Client: What chemistry does it take to cover a site where exposed hydrophobic side chains lie among polar and acidic ones? The target is a bacterial thioredoxin domain-containing protein, and the binder is a 63-residue minibinder.

Target: MPYYNSAELTPIWYDPASKEIDNIHKIPSFKFTNQDGKSVSNESMKGKIYVVSFFFATCPAICTTVNLRLRQIQQEFLNDDKVQLISHSITPEIDTVEALHEYAKKHSIESGKWNLVTGKKSEIYQIARQGYFADEDLGKPNNKGNFLHTDNILLIDHNGRIRGVYSGMSSYAMFNLTDDIKLLKKELNTI

Starting binder: MSSPYRTPEAAEENFRLAYEALREAKRTGSEELRYRFRAWFNLQFAQFGDTEYRPEIEELYRQ

Co-folded model of the target and the binder:
């Protein structure tokens, strides 16, 4: 599977023995709070494959479609402790821990598998832009620098590196995401 | 406000790379090239806002 090392998002295939892998972009340090009031961080994701998305709880049609596809991934890997989902609120001032708890209940989002996270808006937007490269459309409804608008889904490996980029609006891409999680699990198991 | 990574030229180059990978994967039976196709083709919608349907890809599957 490739690596995505910059905002260009050009996929790169390295020789598995290459030392160039040591210099590949890693997701920067983060710590957020999920819908159960629990900490979600680089430490809690250590050794796990995780899927990253961005949402806001009041989003009507687009988030519904993306959430249904993410829920299928949740169900596929529900009993696999090596696979997690993280969805960052882009409206954390509205999406409180309590609001996210109610949202999770409404949408069958399972605690311990799919983390809906909130925190400081500046930190969420910083990791989205600098960590996940999810920013080019992003100043745009108002270019206040304050409204992140992306349906990109990212696949992060057990070392915190980007291994896949998918549009949440593409049924083809989201189907491939499920298969790519299984491929990464094989890498993890074969060591 | 325009991204240097989201030009029409970059979108067509990305599609060309996807198309070439799929064509070679079908010719050789290479599973690696099929996975490379998927990586570029997923970017077509994610980065470039293009549709996932392309008649050129459908034609390759008919062969």
């Amino acid at each position: 599977m490739p690596y995505y090392n910059s905002a260009e998002l050009t996929p790169i295939w390295y020789d598995p023995a290459s030392k160039e892998i040591d210099n590949i972009h890693k997701i920067p340090s983060f710590k957020f709070t999920n819908q159960d009031g629990k900490s979600v961080s680089n430490e809690s994701m250590k050794g796990k494959i995780y899927v990253v998305s961005f949402f806001f709880a009041t989003c009507p049609a687009i988030c519904t479609t993306v959430n249904l596809r993410l829920r299928q991934i949740q169900q596929e890997f529900l009993n696999d402790d090596k696979v997690q989902l993280i969805s960052h609120s882009i409206t954390p001032e509205i999406d409180t821990v309590e609001a996210l708890h109610e949202y999770a209940k409404k949408h069958s989002i399972e605690s311990g598998k799919w983390n809906l996270v909130t925190g400081k808006k500046s930190e969420i937007y910083q990791i989205a832009r600098q960590g996940y490269f999810a920013d080019e459309d992003l100043g745009k409804p108002n270019n206040k620098g304050n409204f992140l608008h992306t349906d990109n889904i990212l696949l992060i490996d057990h070392n915190g590196r980007i291994r896949g980029v998918y549009s949440g609006m593409s049924s083809y891409a989201m189907f491939n995401l499920t298969d790519d999680i299984k491929l990464l699990k094989k890498e993890l198991n074969t060591i | 406000m325009s991204s240097p990574y989201r030009t029409p030229e970059a979108a067509e180059e990305n599609f060309r790379l996807a198309y070439e990978a799929l064509r070679e994967a079908k010719r050789t039976g290479s599973e690696e090239l099929r996975y490379r196709f998927r990586a570029w083709f997923n970017l077509q919608f994610a980065q470039f806002g293009d549709t996932e349907y392309r008649p050129e890809i459908e034609e390759l599957y008919r062969q």

Consultant: The binder has to bury greasy surface without stranding polar groups, and its second helix supplies most of the starting contacts. Every structure here, and every gain, loss or lack of change, is computed rather than measured.

Client: Take A10R/F41L/R62Q. Binder Phe41 rests on target Tyr172, while Ala10 and Arg62 have no steady partner.

Consultant: Predicted affinity rises, and this mutant becomes the baseline. Leu41 still meets Tyr172, and Arg10 hydrogen-bonds to target Thr10, though some packing on target Val165, Ser167 and Ser170 goes. The new bond may help, but no mutation is isolated.

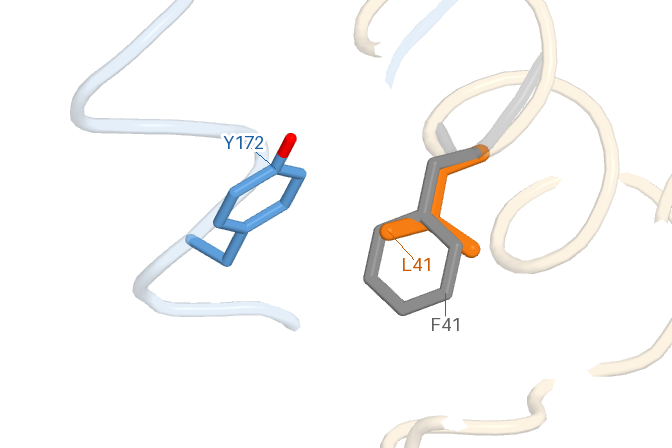
F41L beside target Tyr172, with the old side chain gray, the new one orange and target residues blue. These views use one predicted model apiece and draw its polar contacts as dashes; some don't hold up in repeat predictions, and the text doesn't count them.

Client: What about Y5H/L43Y? Binder Tyr5 lies against target Ala7 and Glu8, and Leu43 against target Leu9.

Consultant: The modelled interaction gets far weaker, with no reliable placement of the binder. Tyrosine may be too bulky for position 43, or histidine a poor replacement at 5.

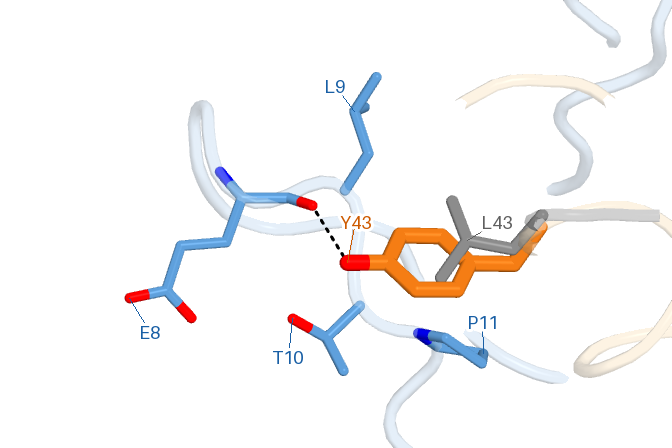
L43Y with target Glu8, Leu9, Thr10 and Pro11.

Client: And L17R/Y35R? Binder Leu17 makes no lasting contact, and Tyr35 leans on target Leu183.

Consultant: The modelled interaction strengthens, so both mutations join the baseline. Arg17 stays free of the target, and Arg35 keeps the Leu183 contact. Arginine's hydrocarbon stem can cover leucine, and its charge plausibly suits the nearby acidic surface.

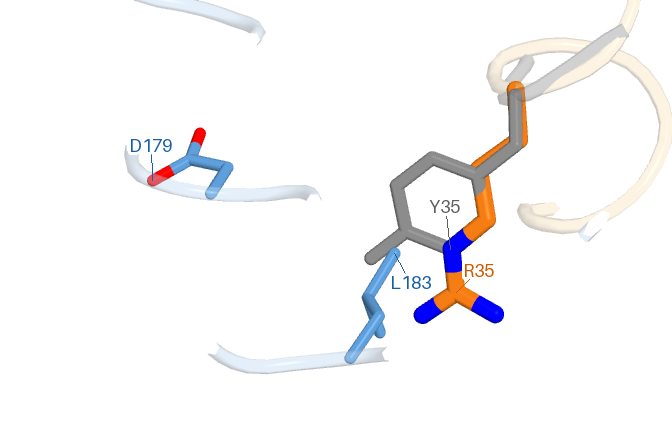
Y35R near target Asp179 and Leu183.

Client: In R36M/L41F, the binder's Arg36 starts against target Trp13, and Leu41 against target Tyr172.

Consultant: Predicted affinity falls. Both replacements keep those partners, and binder Phe45 trades target Tyr172 for Ser170. The contacts offer no clear explanation.

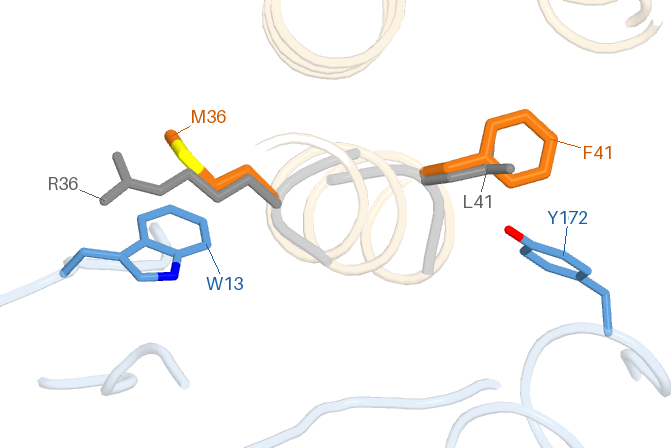
R36M and L41F with target Trp13 and Tyr172.

Client: How does W40L/N42A/A46I fare? Binder Trp40 covers target Pro11, Asn42 meets target Tyr166 and Ala173, and Ala46's backbone hydrogen-bonds to target Asn152.

Consultant: There is a steep fall in predicted affinity, and no trustworthy pose emerges. Shrinking two contact residues while enlarging one near the target's strands could spoil the fit in several ways.

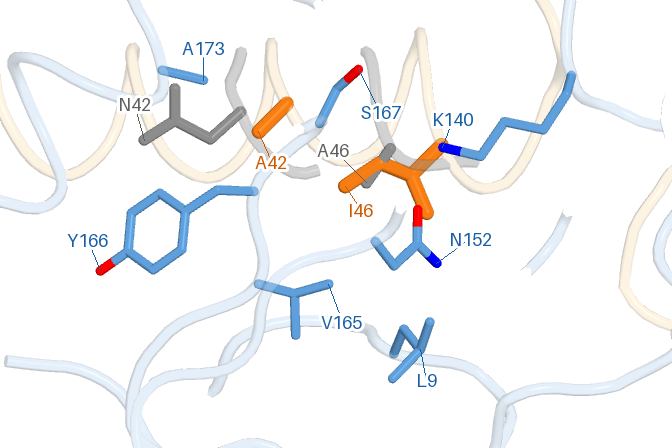
A46I and N42A near target Asn152, Val165, Tyr166 and Ala173.

Client: Consider F37V/A46L/Q47I. Binder Phe37 grazes target Tyr172, Ala46 has that Asn152 bond, and Gln47 hydrogen-bonds to the backbone of target Glu8.

Consultant: The modelled interaction is much weaker, and the binder's position is uncertain. Leucine may crowd position 46, and isoleucine cannot supply glutamine's side-chain hydrogen bond.

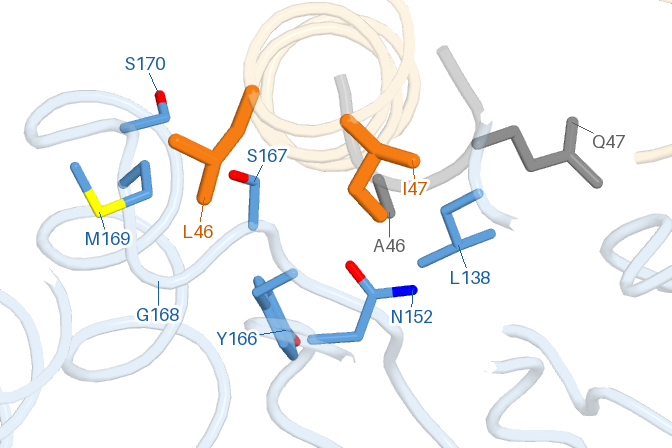
A46L and Q47I, laid onto the baseline's pose, near target Asn152, Tyr166 and Ser167.

Client: What happens with S2N/E32L/W40I? Binder Ser2 has no steady partner, Glu32 brushes target Trp13, and Trp40 sits on target Pro11.

Consultant: Predicted affinity drops sharply. Asn2 and Leu32 make no steady contact and Ile40 only skims Pro11, although binder Asn42 gains a hydrogen bond to target Asn176. Aromatic rings stack well on proline, so losing tryptophan is a likely cause.

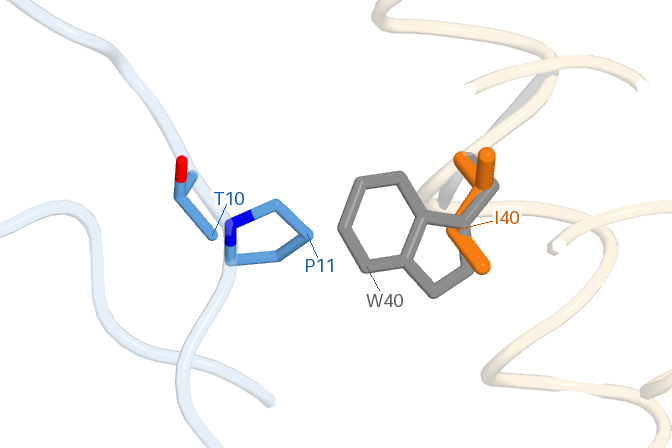
W40I beside target Thr10 and Pro11.

Client: And R38K/Q47L/Y61F? Binder Arg38 lies on target Asn176 and forms salt bridges with Asp179 and Asp180. Gln47 bonds to target Glu8's backbone, and Tyr61 has no regular partner.

Consultant: The modelled interaction weakens greatly, and the binder shifts. Lys38 keeps Asn176 and Asp180 but loses Asp179, Leu47 just grazes target Leu9, and Phe61 stays free. Arginine's broad charged tip probably spans the aspartates better, though the lost Gln47 bond could matter too.

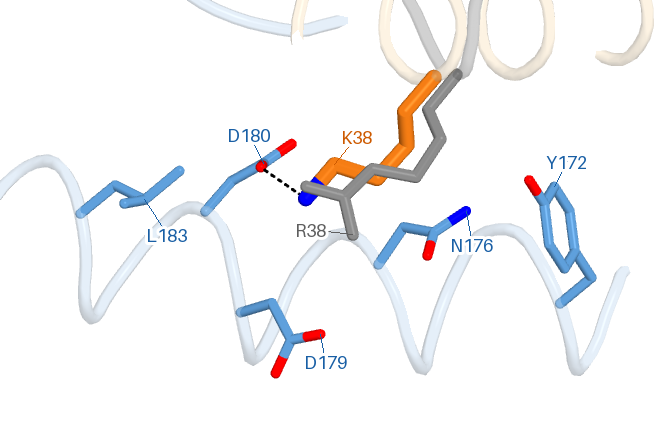
R38K facing target Asn176, Asp179 and Asp180.

Client: What of R6A/F37M/R38K? Binder Arg6 and Phe37 lightly touch target Leu138 and Tyr172 respectively, and Arg38 holds the aspartates.

Consultant: Predicted affinity falls a long way, with no dependable pose. Lys38 is shared with the previous mutant, which strengthens the suspicion without isolating it.

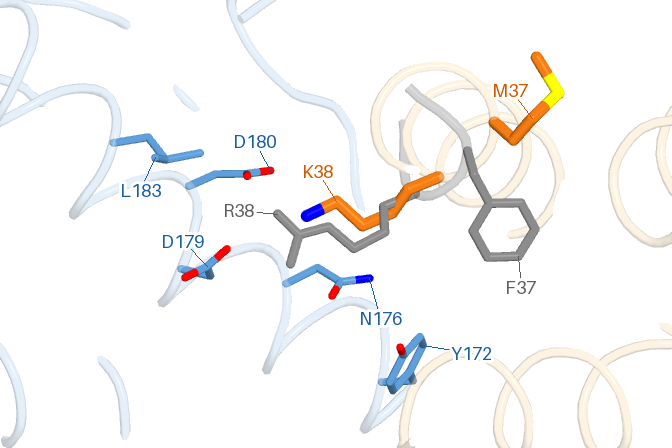
R38K and F37M near target Tyr172, Asn176, Asp179 and Asp180.

Client: In R23E/E31L/Q44L, none of the original binder residues steadily touches the target.

Consultant: Up goes predicted affinity, and this becomes the baseline. The replacements make no steady contact either. However, binder Asn42 hydrogen-bonds to target Asn176, and Phe45 gains target Ser167 and Met169, while Leu41 and Phe45 leave target Tyr172. The effect seems indirect, perhaps through how the helices settle.

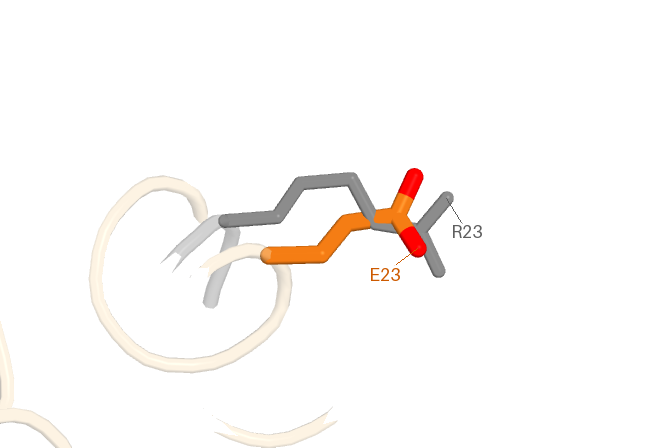
R23E, with no target residue near enough to draw.

Client: Take R10F/A39G/A46S. Binder Arg10 now forms a salt bridge with target Glu8, Ala39 rests on target Trp13, and Ala46 skims target Asn152 and Val165 through Ser167.

Consultant: The modelled interaction becomes far weaker. Phe10 touches Glu8 without the charge pairing, Gly39 merely brushes target Tyr4, and Ser46 hydrogen-bonds to Asn152 and Ser167's backbone. Glycine gives up the Trp13 contact and may loosen the helix, which the new bonds apparently cannot offset.

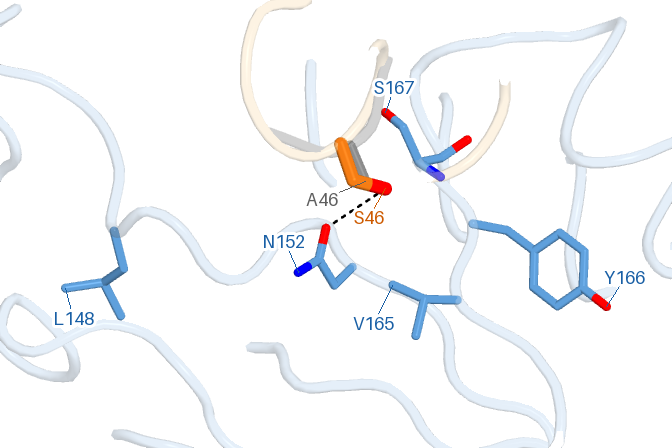
A46S among target Asn152, Val165, Tyr166 and Ser167.

Client: How about R35E/A39I, where binder Arg35 covers target Leu183 and Ala39 meets target Trp13?

Consultant: A large loss of predicted affinity follows. Glu35 leaves Leu183, possibly repelled by the neighbouring aspartates. Ile39 reaches target Pro2, Pro11 and Trp13, but the binder's Asn42 loses target Tyr166 and Leu43 loses target Leu9. The extra bulk may unseat the helix.

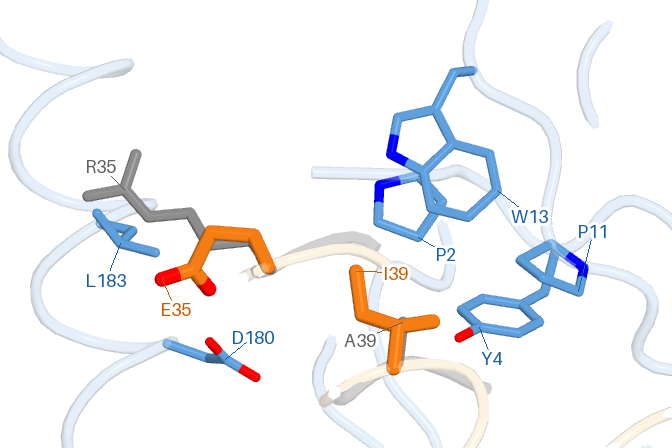
A39I and R35E with target Pro2, Pro11, Trp13, Asp180 and Leu183.

Client: And S2A/R10M/L33D? Binder Arg10 pairs with target Glu8, while Ser2 and Leu33 have no steady partners.

Consultant: Predicted affinity is essentially unchanged, and the baseline stays. None of the replacements holds a contact, so the Glu8 salt bridge looks dispensable. Its loss is therefore a poor explanation for the Phe10 mutant's result.

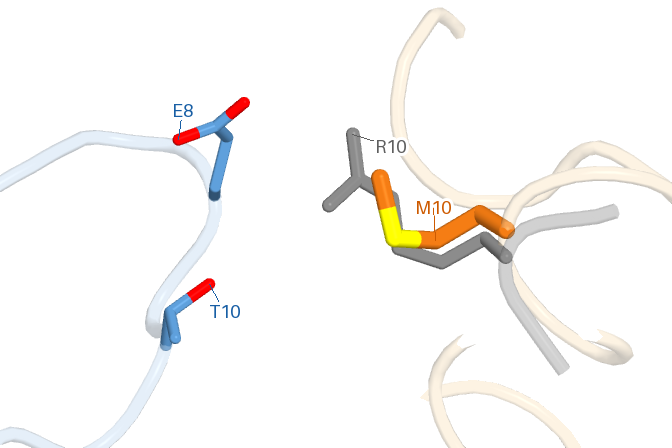
R10M near target Glu8 and Thr10.

Client: What does Y5D/A39V/L43F do? Binder Tyr5 lies on target Ala7 and Glu8, Ala39 on target Trp13, and Leu43 on target Leu9.

Consultant: It weakens the modelled interaction. Asp5 puts negative charge beside Glu8, which probably costs something. Val39 adds target Pro2 and Pro11, and Phe43 adds target Thr10 and Pro11, but wider contact need not mean better fit.

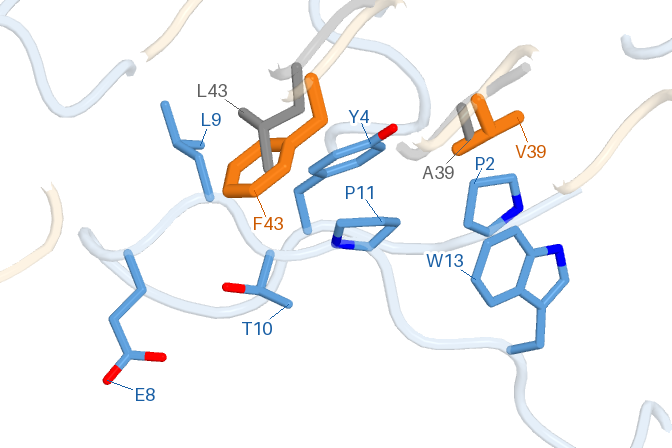
L43F and A39V with target Pro2, Leu9, Thr10, Pro11 and Trp13.

Client: Consider R35K/F45M. Binder Arg35 rests on target Leu183, and Phe45 on target Ser167, Met169 and Ser170.

Consultant: The modelled interaction holds about level, and the baseline stands. Lys35 keeps Leu183, and Met45 keeps both serines. Met45 misses Met169, but binder Arg54 bonds to that residue's backbone. Both replacements preserve their predecessors' general character, which may be enough.

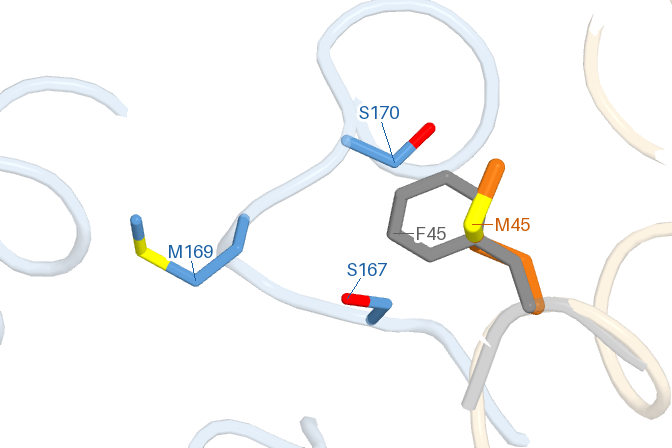
F45M against target Ser167, Met169 and Ser170.

Client: And A39V/D50Y? Binder Ala39 touches target Trp13, and Asp50 has no steady partner.

Consultant: Predicted affinity falls. Tyr50 stays free, while Val39 reaches target Pro2, Pro11 and Trp13. Binder Leu43 trades target Leu9 for Tyr4 and Pro11, and Phe45 loses target Ser167 and Met169. As with isoleucine, a branched residue at 39 may displace its neighbours.

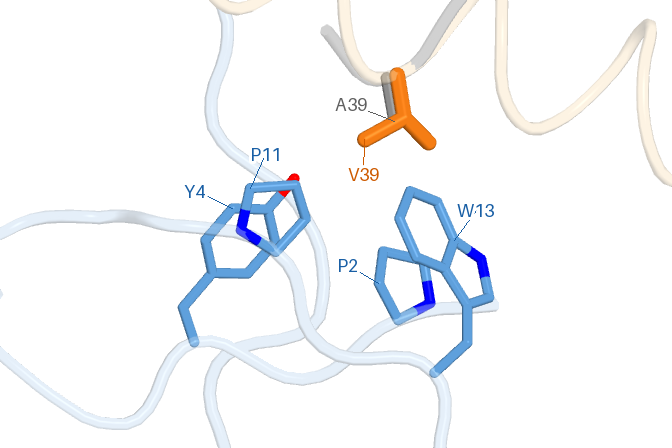
A39V with target Pro2, Tyr4, Pro11 and Trp13.

Client: Which design comes out best overall?

Consultant: The one combining A10R/F41L/R62Q, L17R/Y35R and R23E/E31L/Q44L. Its predicted affinity is far above the start's, and its interface is modelled with confidence.

Final binder: MSSPYRTPERAEENFRRAYEALEEAKRTGSLELRRRFRAWLNLLFAQFGDTEYRPEIEELYQQ

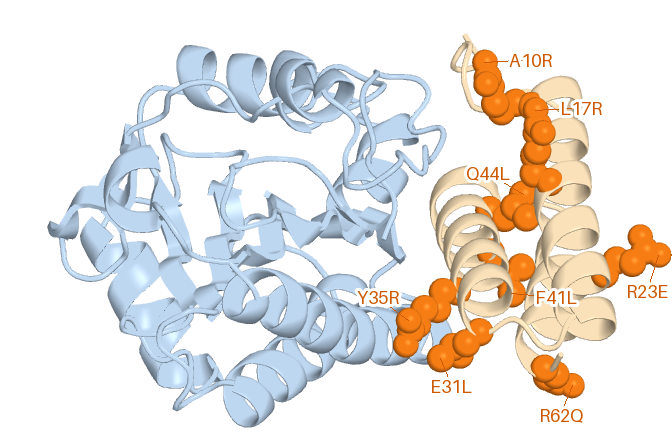
The final complex, with the target pale blue, the binder pale orange and side chains that differ from the start as orange spheres.

Client: So what does this target want from a binder?

Consultant: The predictions favor a closely fitted second helix, though mutations always come in groups, so each preference is an inference. The target's Leu9, Pro11 and Trp13 suit binder Leu43, a broad aromatic Trp40, Arg36 and a small Ala39, with Tyr5 beside target Ala7 and Glu8. Near the target's strands, the binder's Ala46 is best kept small, Asn42 links target Tyr166 and Asn176, and position 45 accepts phenylalanine or methionine. The target's acidic helix favors Arg38 across Asp179 and Asp180, and arginine or lysine at 35 over Leu183.

The predictions discourage acids at binder positions 5 and 35, glycine or branched residues at 39, aliphatic replacements at 40 and 47, aromatics at 43, lysine at 38 and bulk at 46. Extra contacts alone do not reliably raise predicted affinity, and positions away from the interface deserve attention too.